The target was a plasmid stabilization protein from unclassified Opitutaceae, possibly a single domain of it.

Target sequence: MPPGYDFSLSSKAIRSLLGASTRWRRMTMDAIEQLAGNPFAEADLKESSSEGRTYPVVVRENIIITYWVDHGARIVHVMLIEFVKD

Starting nanobody, numbered sequentially: QVQLQESGGGLVQPGGSLRLSCAASGFTGDFLIMGWFRQAPGKEREFVAASLRIRGRTNYADSVKGRFTISTDNAKNTVYLQMNSLNSGDTAVYYCAALTRYTGRLTGPESYAYWGQGTQVTVSS

Backbone model:
């Protein structure tokens, strides 16, 4: 299997992580690393922007990650991280 | 106890449209994901569409993309399926499904803890 991609975090994603508990931060970083390690996997869901672009969305437990894959740069760009209460 | 109840099924001509609804009762929490599966006679239950409850983030089976639209009413724990351009391959019992915690594949029926009784959709000329 080819090696995985790097990842990046938007300012919004960083703020979400800084506001999260240690447990949630750890779980989220694990999920991001899994995304970067498997950049061709299908996402769980998609979100359409008002501009017509479609962003993949993955759900891990109650963590929601919106991202896109830059195959040219070999980077997974994490745009949003959201935490959903049970 | 928690119940999901589908409605809106029926008989329709090819090219026609139907709108399915699924309402939850007996549940005081929030579902994370609600969705639709279908089962034709002699076949396994197959994924149709799912939506994350809080935002219009969706997944559709390839066979229904562009023809079906899933939506939710979060205040009522209700999910809808607008079905357009129906053809005979869409004939099936449609089941509403829901989960409160994601533990597996969104498209796998084993990931969903709550199920409705089903509503029949029949597409015939």
């Amino acid at each position: 299997m080819p090696p995985g991609y790097d990842f990046s975090l938007s300012s919004k994603a960083i703020r979400s992580l800084l506001g999260a508990s240690t447990r949630w931060r750890r779980m989220t970083m694990d999920a991001i690393e899994q995304l970067a390690g498997n950049p061709f996997a299908e996402a769980d869901l998609k979100e359409s922007s008002s501009e017509g672009r479609t962003y993949p969305v993955v759900v891990r437990e109650n963590i929601i990650i919106t991202y896109w894959v830059d195959h040219g740069a070999r980077i997974v760009h994490v745009m949003l991280i959201e935490f959903v209460k049970d | 106890q928690v119940q999901l109840q589908e409605s809106g099924g029926g008989l329709v001509q090819p090219g026609g449209s139907l709108r399915l609804s699924c309402a939850a009762s007996g549940f005081t929490g929030d579902f994370l994901i609600m969705g639709w599966f279908r089962q034709a006679p002699g076949k396994e239950r197959e994924f149709v569409a799912a939506s994350l409850r809080i935002r219009g983030r969706t997944n559709y089976a390839d066979s229904v993309k562009g023809r079906f639209t899933i939506s939710t009413d979060n205040a009522k724990n209700t999910v809808y399926l607008q079905m357009n351009s129906l053809n005979s391959g869409d004939t099936a019992v449609y089941y509403c499904a829901a989960l409160t915690r994601y533990t597996g594949r969104l498209t796998g029926p084993e990931s969903y803890a709550y199920w409705g009784q089903g509503t029949q959709v029949t597409v015939s000329s």

The structures and binding changes described here were computed, not measured.

## Mutant 1: T58L and L106Q

The binder's T58, in CDR2, made a backbone-to-backbone hydrogen bond with target K46, while L106, in CDR3, packed against target L45. Predicted binding deteriorated versus the baseline, at this point the starting nanobody. No reliable pose emerged, and neither substitution could be singled out.

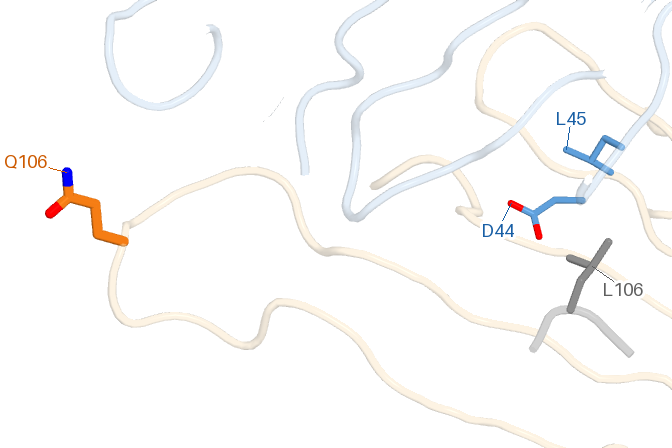
L106Q overlaid on the earlier pose near D44 and L45, with the old side chain gray, the new one orange and target residues blue. Dashes in these pictures mark polar contacts in a single prediction; the text counts only contacts that most of the models share.

## Mutant 2: T100Y

T100, in CDR3, only grazed target N62. The predicted outcome against the baseline was a wash, so threonine stayed. The tyrosine could not be placed with confidence.

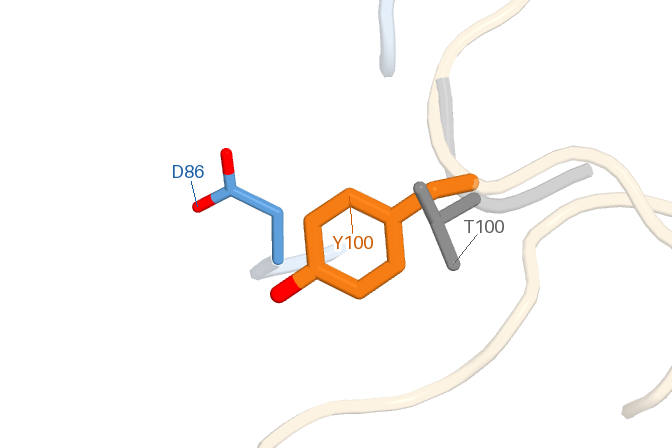
T100Y beside target D86.

## Mutant 3: T58D

This substitution put a negative charge on the residue whose backbone paired with target K46. The mutant was predicted to bind less strongly than the baseline. Its pose was uncertain, but adding an acid near a lysine evidently wasn't enough to help.

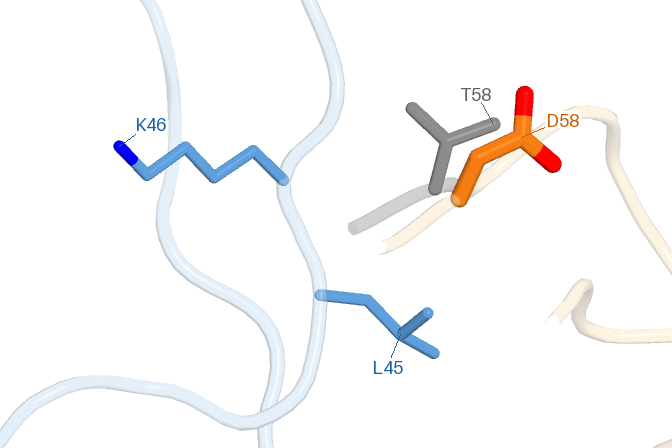
T58D with target L45 and K46.

## Mutant 4: N59Y and L106Y

The binder's N59, in CDR2, hydrogen-bonded to the backbone of target D44, and L106 rested on target L45. Modelled binding fell below the baseline. There was no dependable pose, though either ring may have been too bulky.

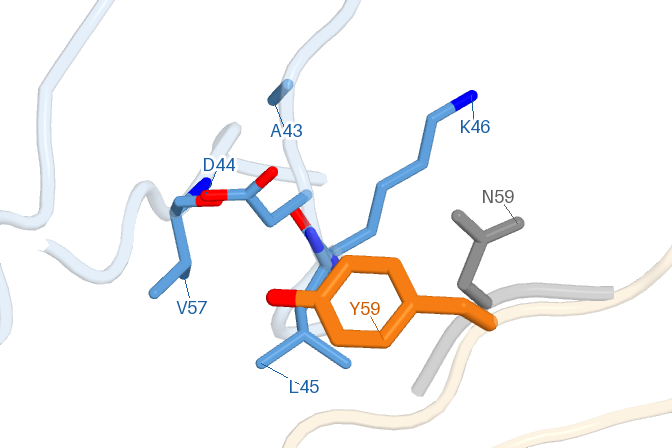
N59Y overlaid on the earlier pose near target D44, L45 and K46.

## Mutant 5: S111A

S111, in CDR3, had no lasting contact with the target. The predicted result was a gain, and this mutant became the baseline. Alanine made no steady contact either, while binder L52 lost its packing on target L45 and binder R101 its salt bridge to target E61. The contacts did not explain the improvement.

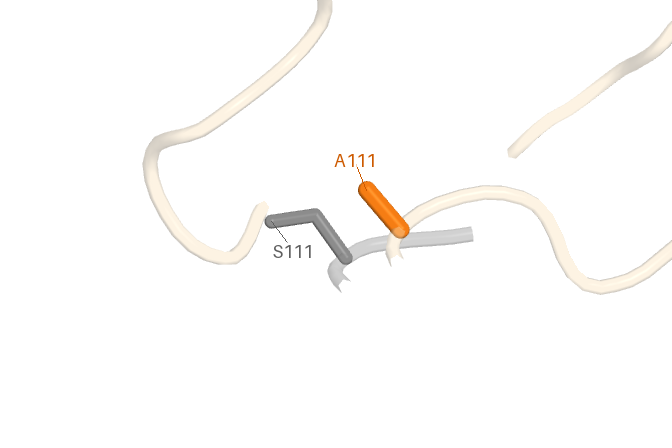
S111A, with no target residue close enough to draw.

## Mutant 6: R57S

The binder's R57, in CDR2, packed on target L45 and E47 and formed salt bridges with E47 and E82. The serine mutant was predicted to engage the target more strongly than the baseline and replaced it.

Serine hydrogen-bonded to target E47 and packed on target V57. Binder L52 regained target L45, binder R55 hydrogen-bonded to target T66, and binder T100 made a backbone hydrogen bond to target N62. A smaller side chain probably let the loops settle, while R55 still paired with both glutamates.

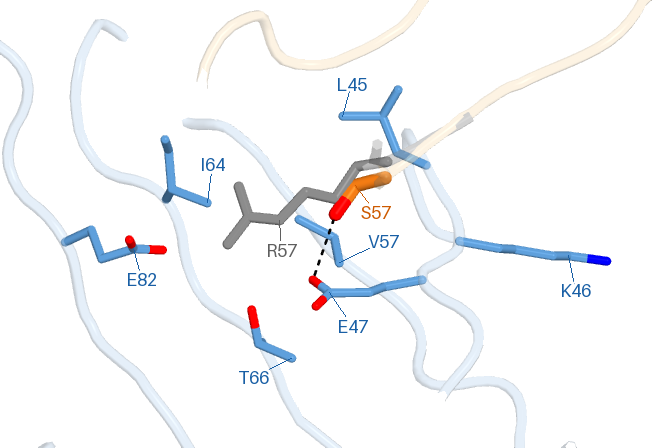
R57S among target L45, E47, V57 and E82.

## Mutant 7: N59F

Binder N59 now packed on target L45 as well as bonding to the D44 backbone. With phenylalanine, predicted binding deteriorated sharply versus the baseline. No trustworthy pose was found, but this side chain cannot hydrogen-bond and may also have crowded the site.

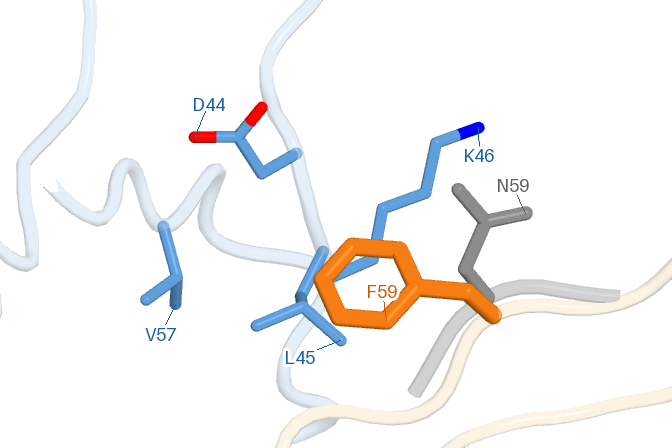
N59F overlaid on the earlier pose near target D44, L45 and K46.

## Mutant 8: S51D and Y102I

S51, in CDR2, brushed target L45. Y102, in CDR3, hydrogen-bonded to target D44, packed on D44 and V59, and paired backbones with E61. The computed outcome was a large loss against the baseline. The pose was unresolved, and either substitution could have been responsible.

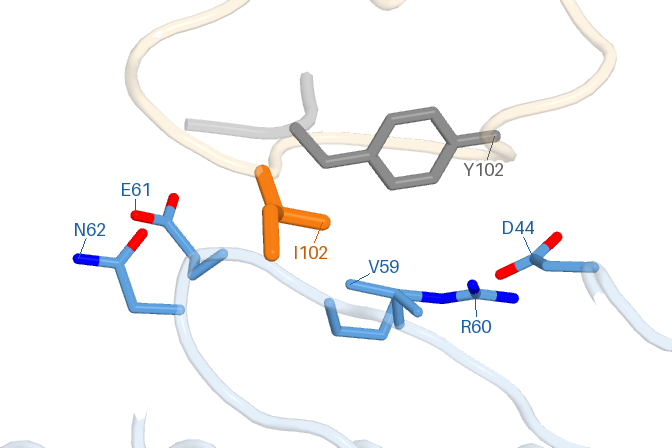
Y102I near target D44, V59 and E61.

## Mutant 9: N59E

Here an acid replaced the binder amide that touched target L45 and bonded to the D44 backbone. The mutant was expected to bind less strongly than the baseline. Glutamate formed a salt bridge with target K46 but gave up both original contacts. An exposed ion pair was probably a poor trade for them.

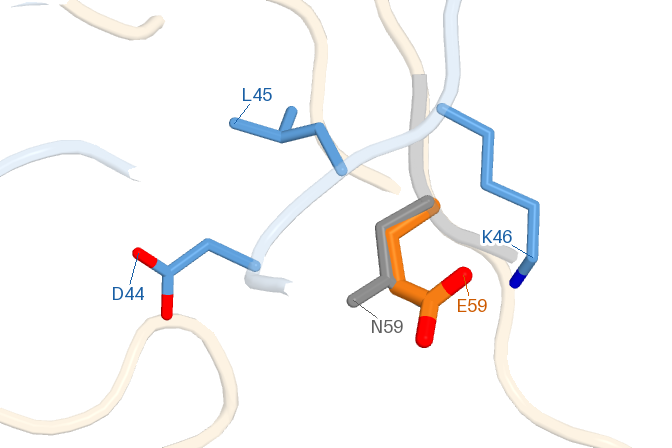
N59E with target D44, L45 and K46.

## Mutant 10: S57M

The binder's S57 hydrogen-bonded to target E47 and lay against target V57. Predicted binding dropped far below the baseline. Methionine reached target L45, E47, V57 and I64, but the contacts that binder L52, R55 and T100 had gained with serine disappeared. Like arginine, a long side chain here seemed to keep other residues from seating.

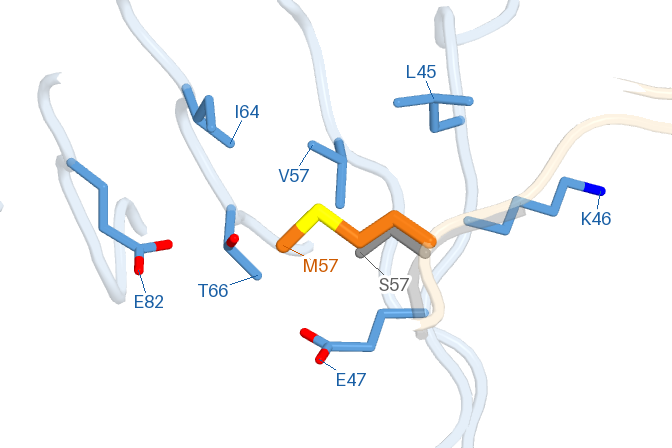
S57M among target L45, E47, V57 and I64.

## Mutant 11: L32V and N59E

L32, in CDR1, packed on target I64 and V84, and binder N59 contacted target D44 and L45. Relative to the baseline, the prediction was a loss. The shorter valine kept only V84, and glutamate again paired with target K46. Since N59E was unfavorable alone, valine's own effect remained unclear.

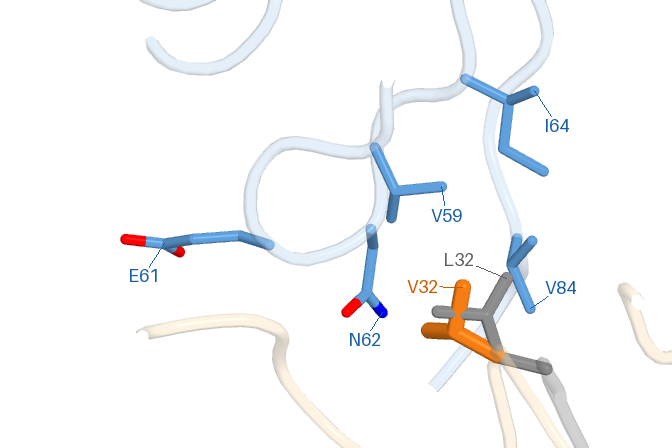
L32V near target I64 and V84.

## Mutant 12: T58I and R101Q

Binder T58 paired backbones with target K46, while R101, in CDR3, packed on target E61 and again had a salt bridge to it. This mutant bound less strongly than the baseline in the prediction. Isoleucine preserved the backbone bond, and glutamine kept the packing without the salt bridge. The lost charge may have mattered, but every mutant replacing T58 had fared worse too.

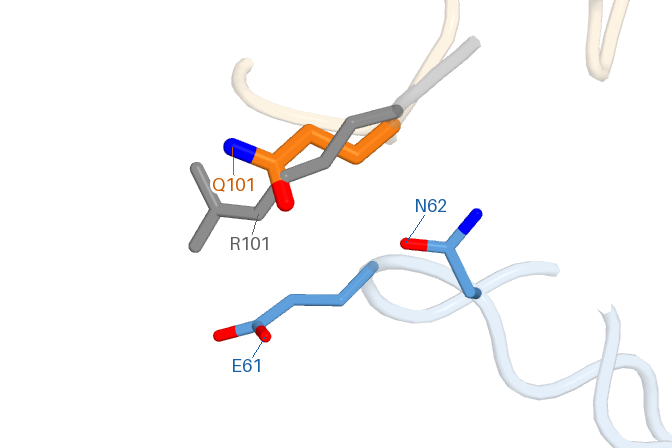
R101Q beside target E61 and N62.

## Mutant 13: R55Y

R55, in CDR2, packed on and formed salt bridges with target E47 and E82, and hydrogen-bonded to target T66. Modelled binding worsened greatly versus the baseline. No clear pose emerged, though a bulky ring plausibly suited this acidic patch poorly.

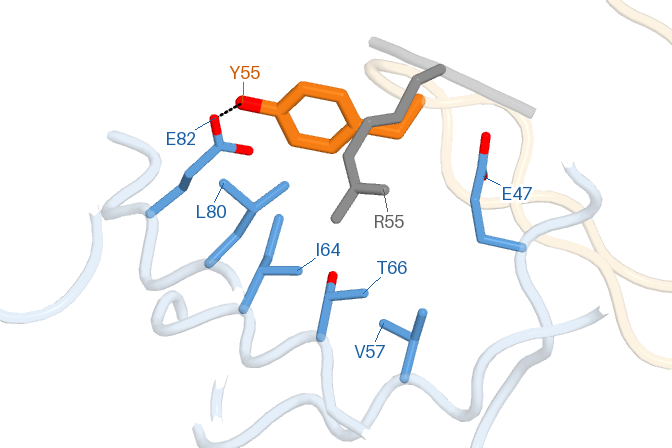
R55Y near target E47, T66 and E82.

## Mutant 14: Y102A

Binder Y102 touched target D44 and V59 through its side chain and E61 through its backbone. The predicted outcome was a gain over the baseline, so alanine was carried forward.

Alanine kept the V59 packing and the E61 backbone bond. Binder L106 picked up target D44, while binder S57 lost target V57. The tyrosine's hydrogen bond to D44 was apparently dispensable, and removing the ring may have made room for L106.

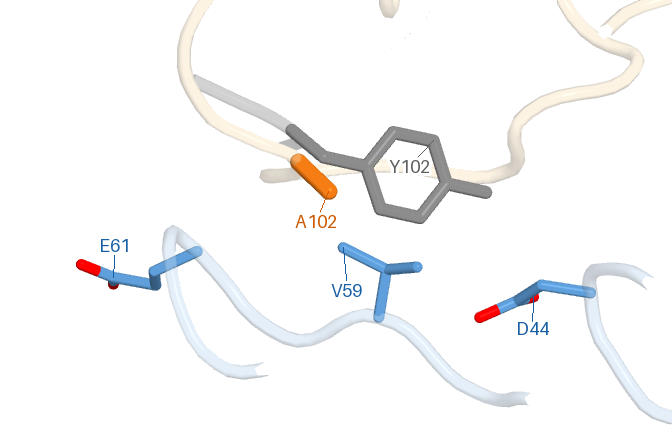
Y102A with target D44, V59 and E61.

## Mutant 15: R55F

Binder R55 still held target E47, E82 and T66. The phenylalanine mutant was predicted to bind far less strongly than the baseline. The ring packed on target I64 and E82 with none of arginine's polar bonds, and binder L106 lost target L45. Covering an acid without offering it a polar partner was probably costly.

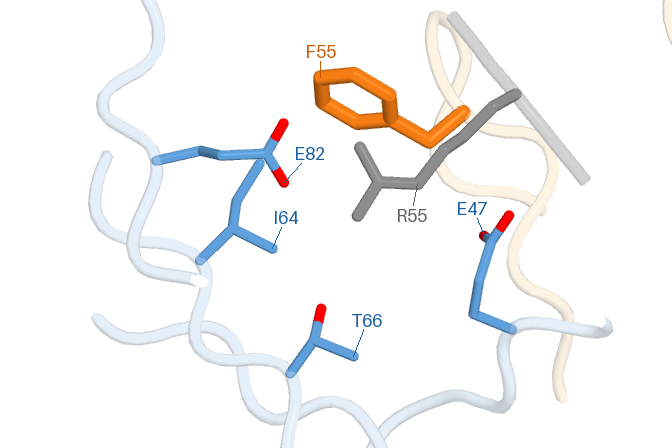
R55F among target E47, I64, T66 and E82.

## Mutant 16: L52W

L52, in CDR2, sat on the hydrophobic pair of target L45 and I64. Computed binding deteriorated steeply versus the baseline. The pose was unreliable, but tryptophan was likely too large for the space.

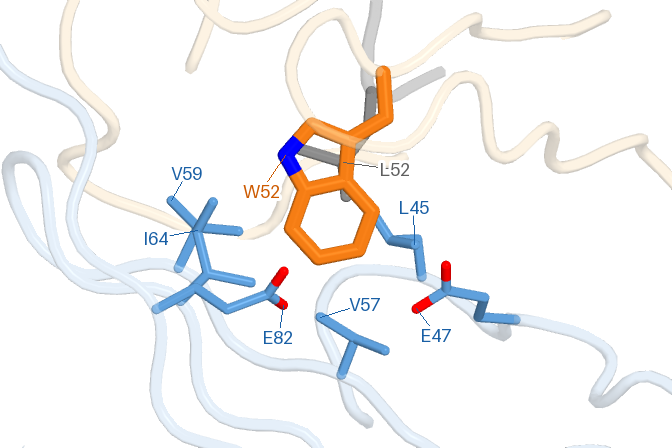
L52W near target L45, V59 and I64.

## Mutant 17: L52Y and L106I

Binder L52 packed on target L45 and I64, and L106 on target D44 and L45. Against the baseline, the prediction was a heavy loss. Isoleucine kept both contacts, whereas tyrosine kept only I64. Binder L32 lost a contact with target V59, and framework K65 came near the like-charged target K46. Given the tryptophan result, the ring was the likelier cause, though it was not tested alone.

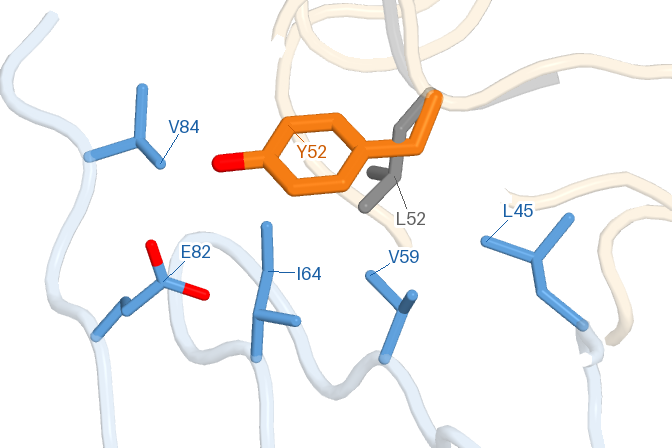
L52Y near target L45, V59 and I64.

## Mutant 18: R55N and A102L

Binder R55 had salt bridges to target E47 and E82 and a hydrogen bond to T66. Binder A102 touched target V59 and paired backbones with E61. The mutant was predicted to bind more strongly than the baseline, and both substitutions were kept.

Asparagine only packed on E47, while leucine retained alanine's contacts. Binder I54 gained packing on target I64 and E82, and binder S57 shifted from target L45 to K46, though binder L32 lost target V59 and I64. The smaller polar residue may have let I54 approach, or leucine may have covered V59 better; the two effects were not separated.

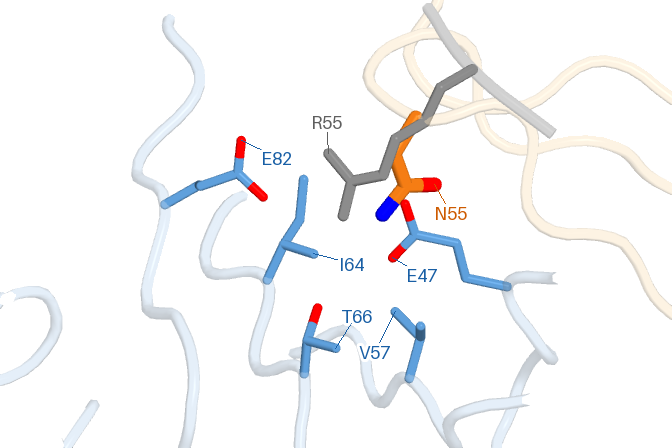
R55N near target E47, T66 and E82.

## What the predictions favored

The best design was mutant 18, carrying R55N, R57S, Y102L and S111A. It had a confidently modelled interface and far better predicted binding than the start.

Final sequence: QVQLQESGGGLVQPGGSLRLSCAASGFTGDFLIMGWFRQAPGKEREFVAASLRINGSTNYADSVKGRFTISTDNAKNTVYLQMNSLNSGDTAVYYCAALTRLTGRLTGPEAYAYWGQGTQVTVSS

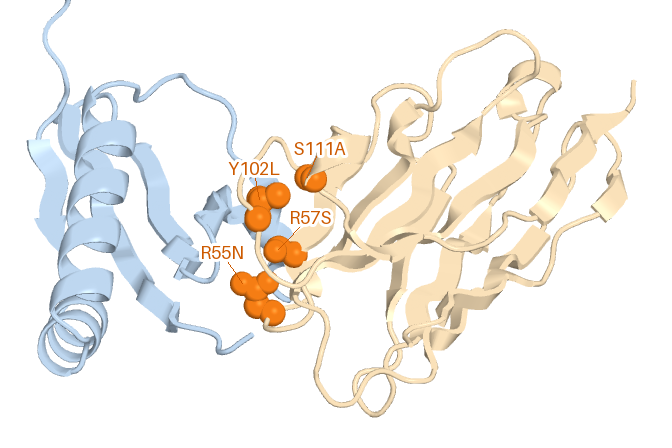
The final complex, with the target pale blue, the binder pale orange and side chains that differ from the start as orange spheres.

The predictions favored aliphatic side chains over the target's hydrophobic strand residues: binder L52 on L45, V59 and I64, I54 on I64, L32 on V84, L102 on V59, and L106 on L45. Hydrogen bonds to the target's backbone accompanied this packing, from binder T58 to K46, N59 to D44 and L102 to E61. Binder T100 added a backbone bond to target N62, and R101 lay against target E61.

Near target E47, the best design used small polar residues, serine at binder position 57 and asparagine at 55. It needed no salt bridges despite the acidic surface. The predictions argued against aromatic rings at binder positions 52, 55 and 59, long side chains at 57, and replacing T58 or N59 with any residue tried.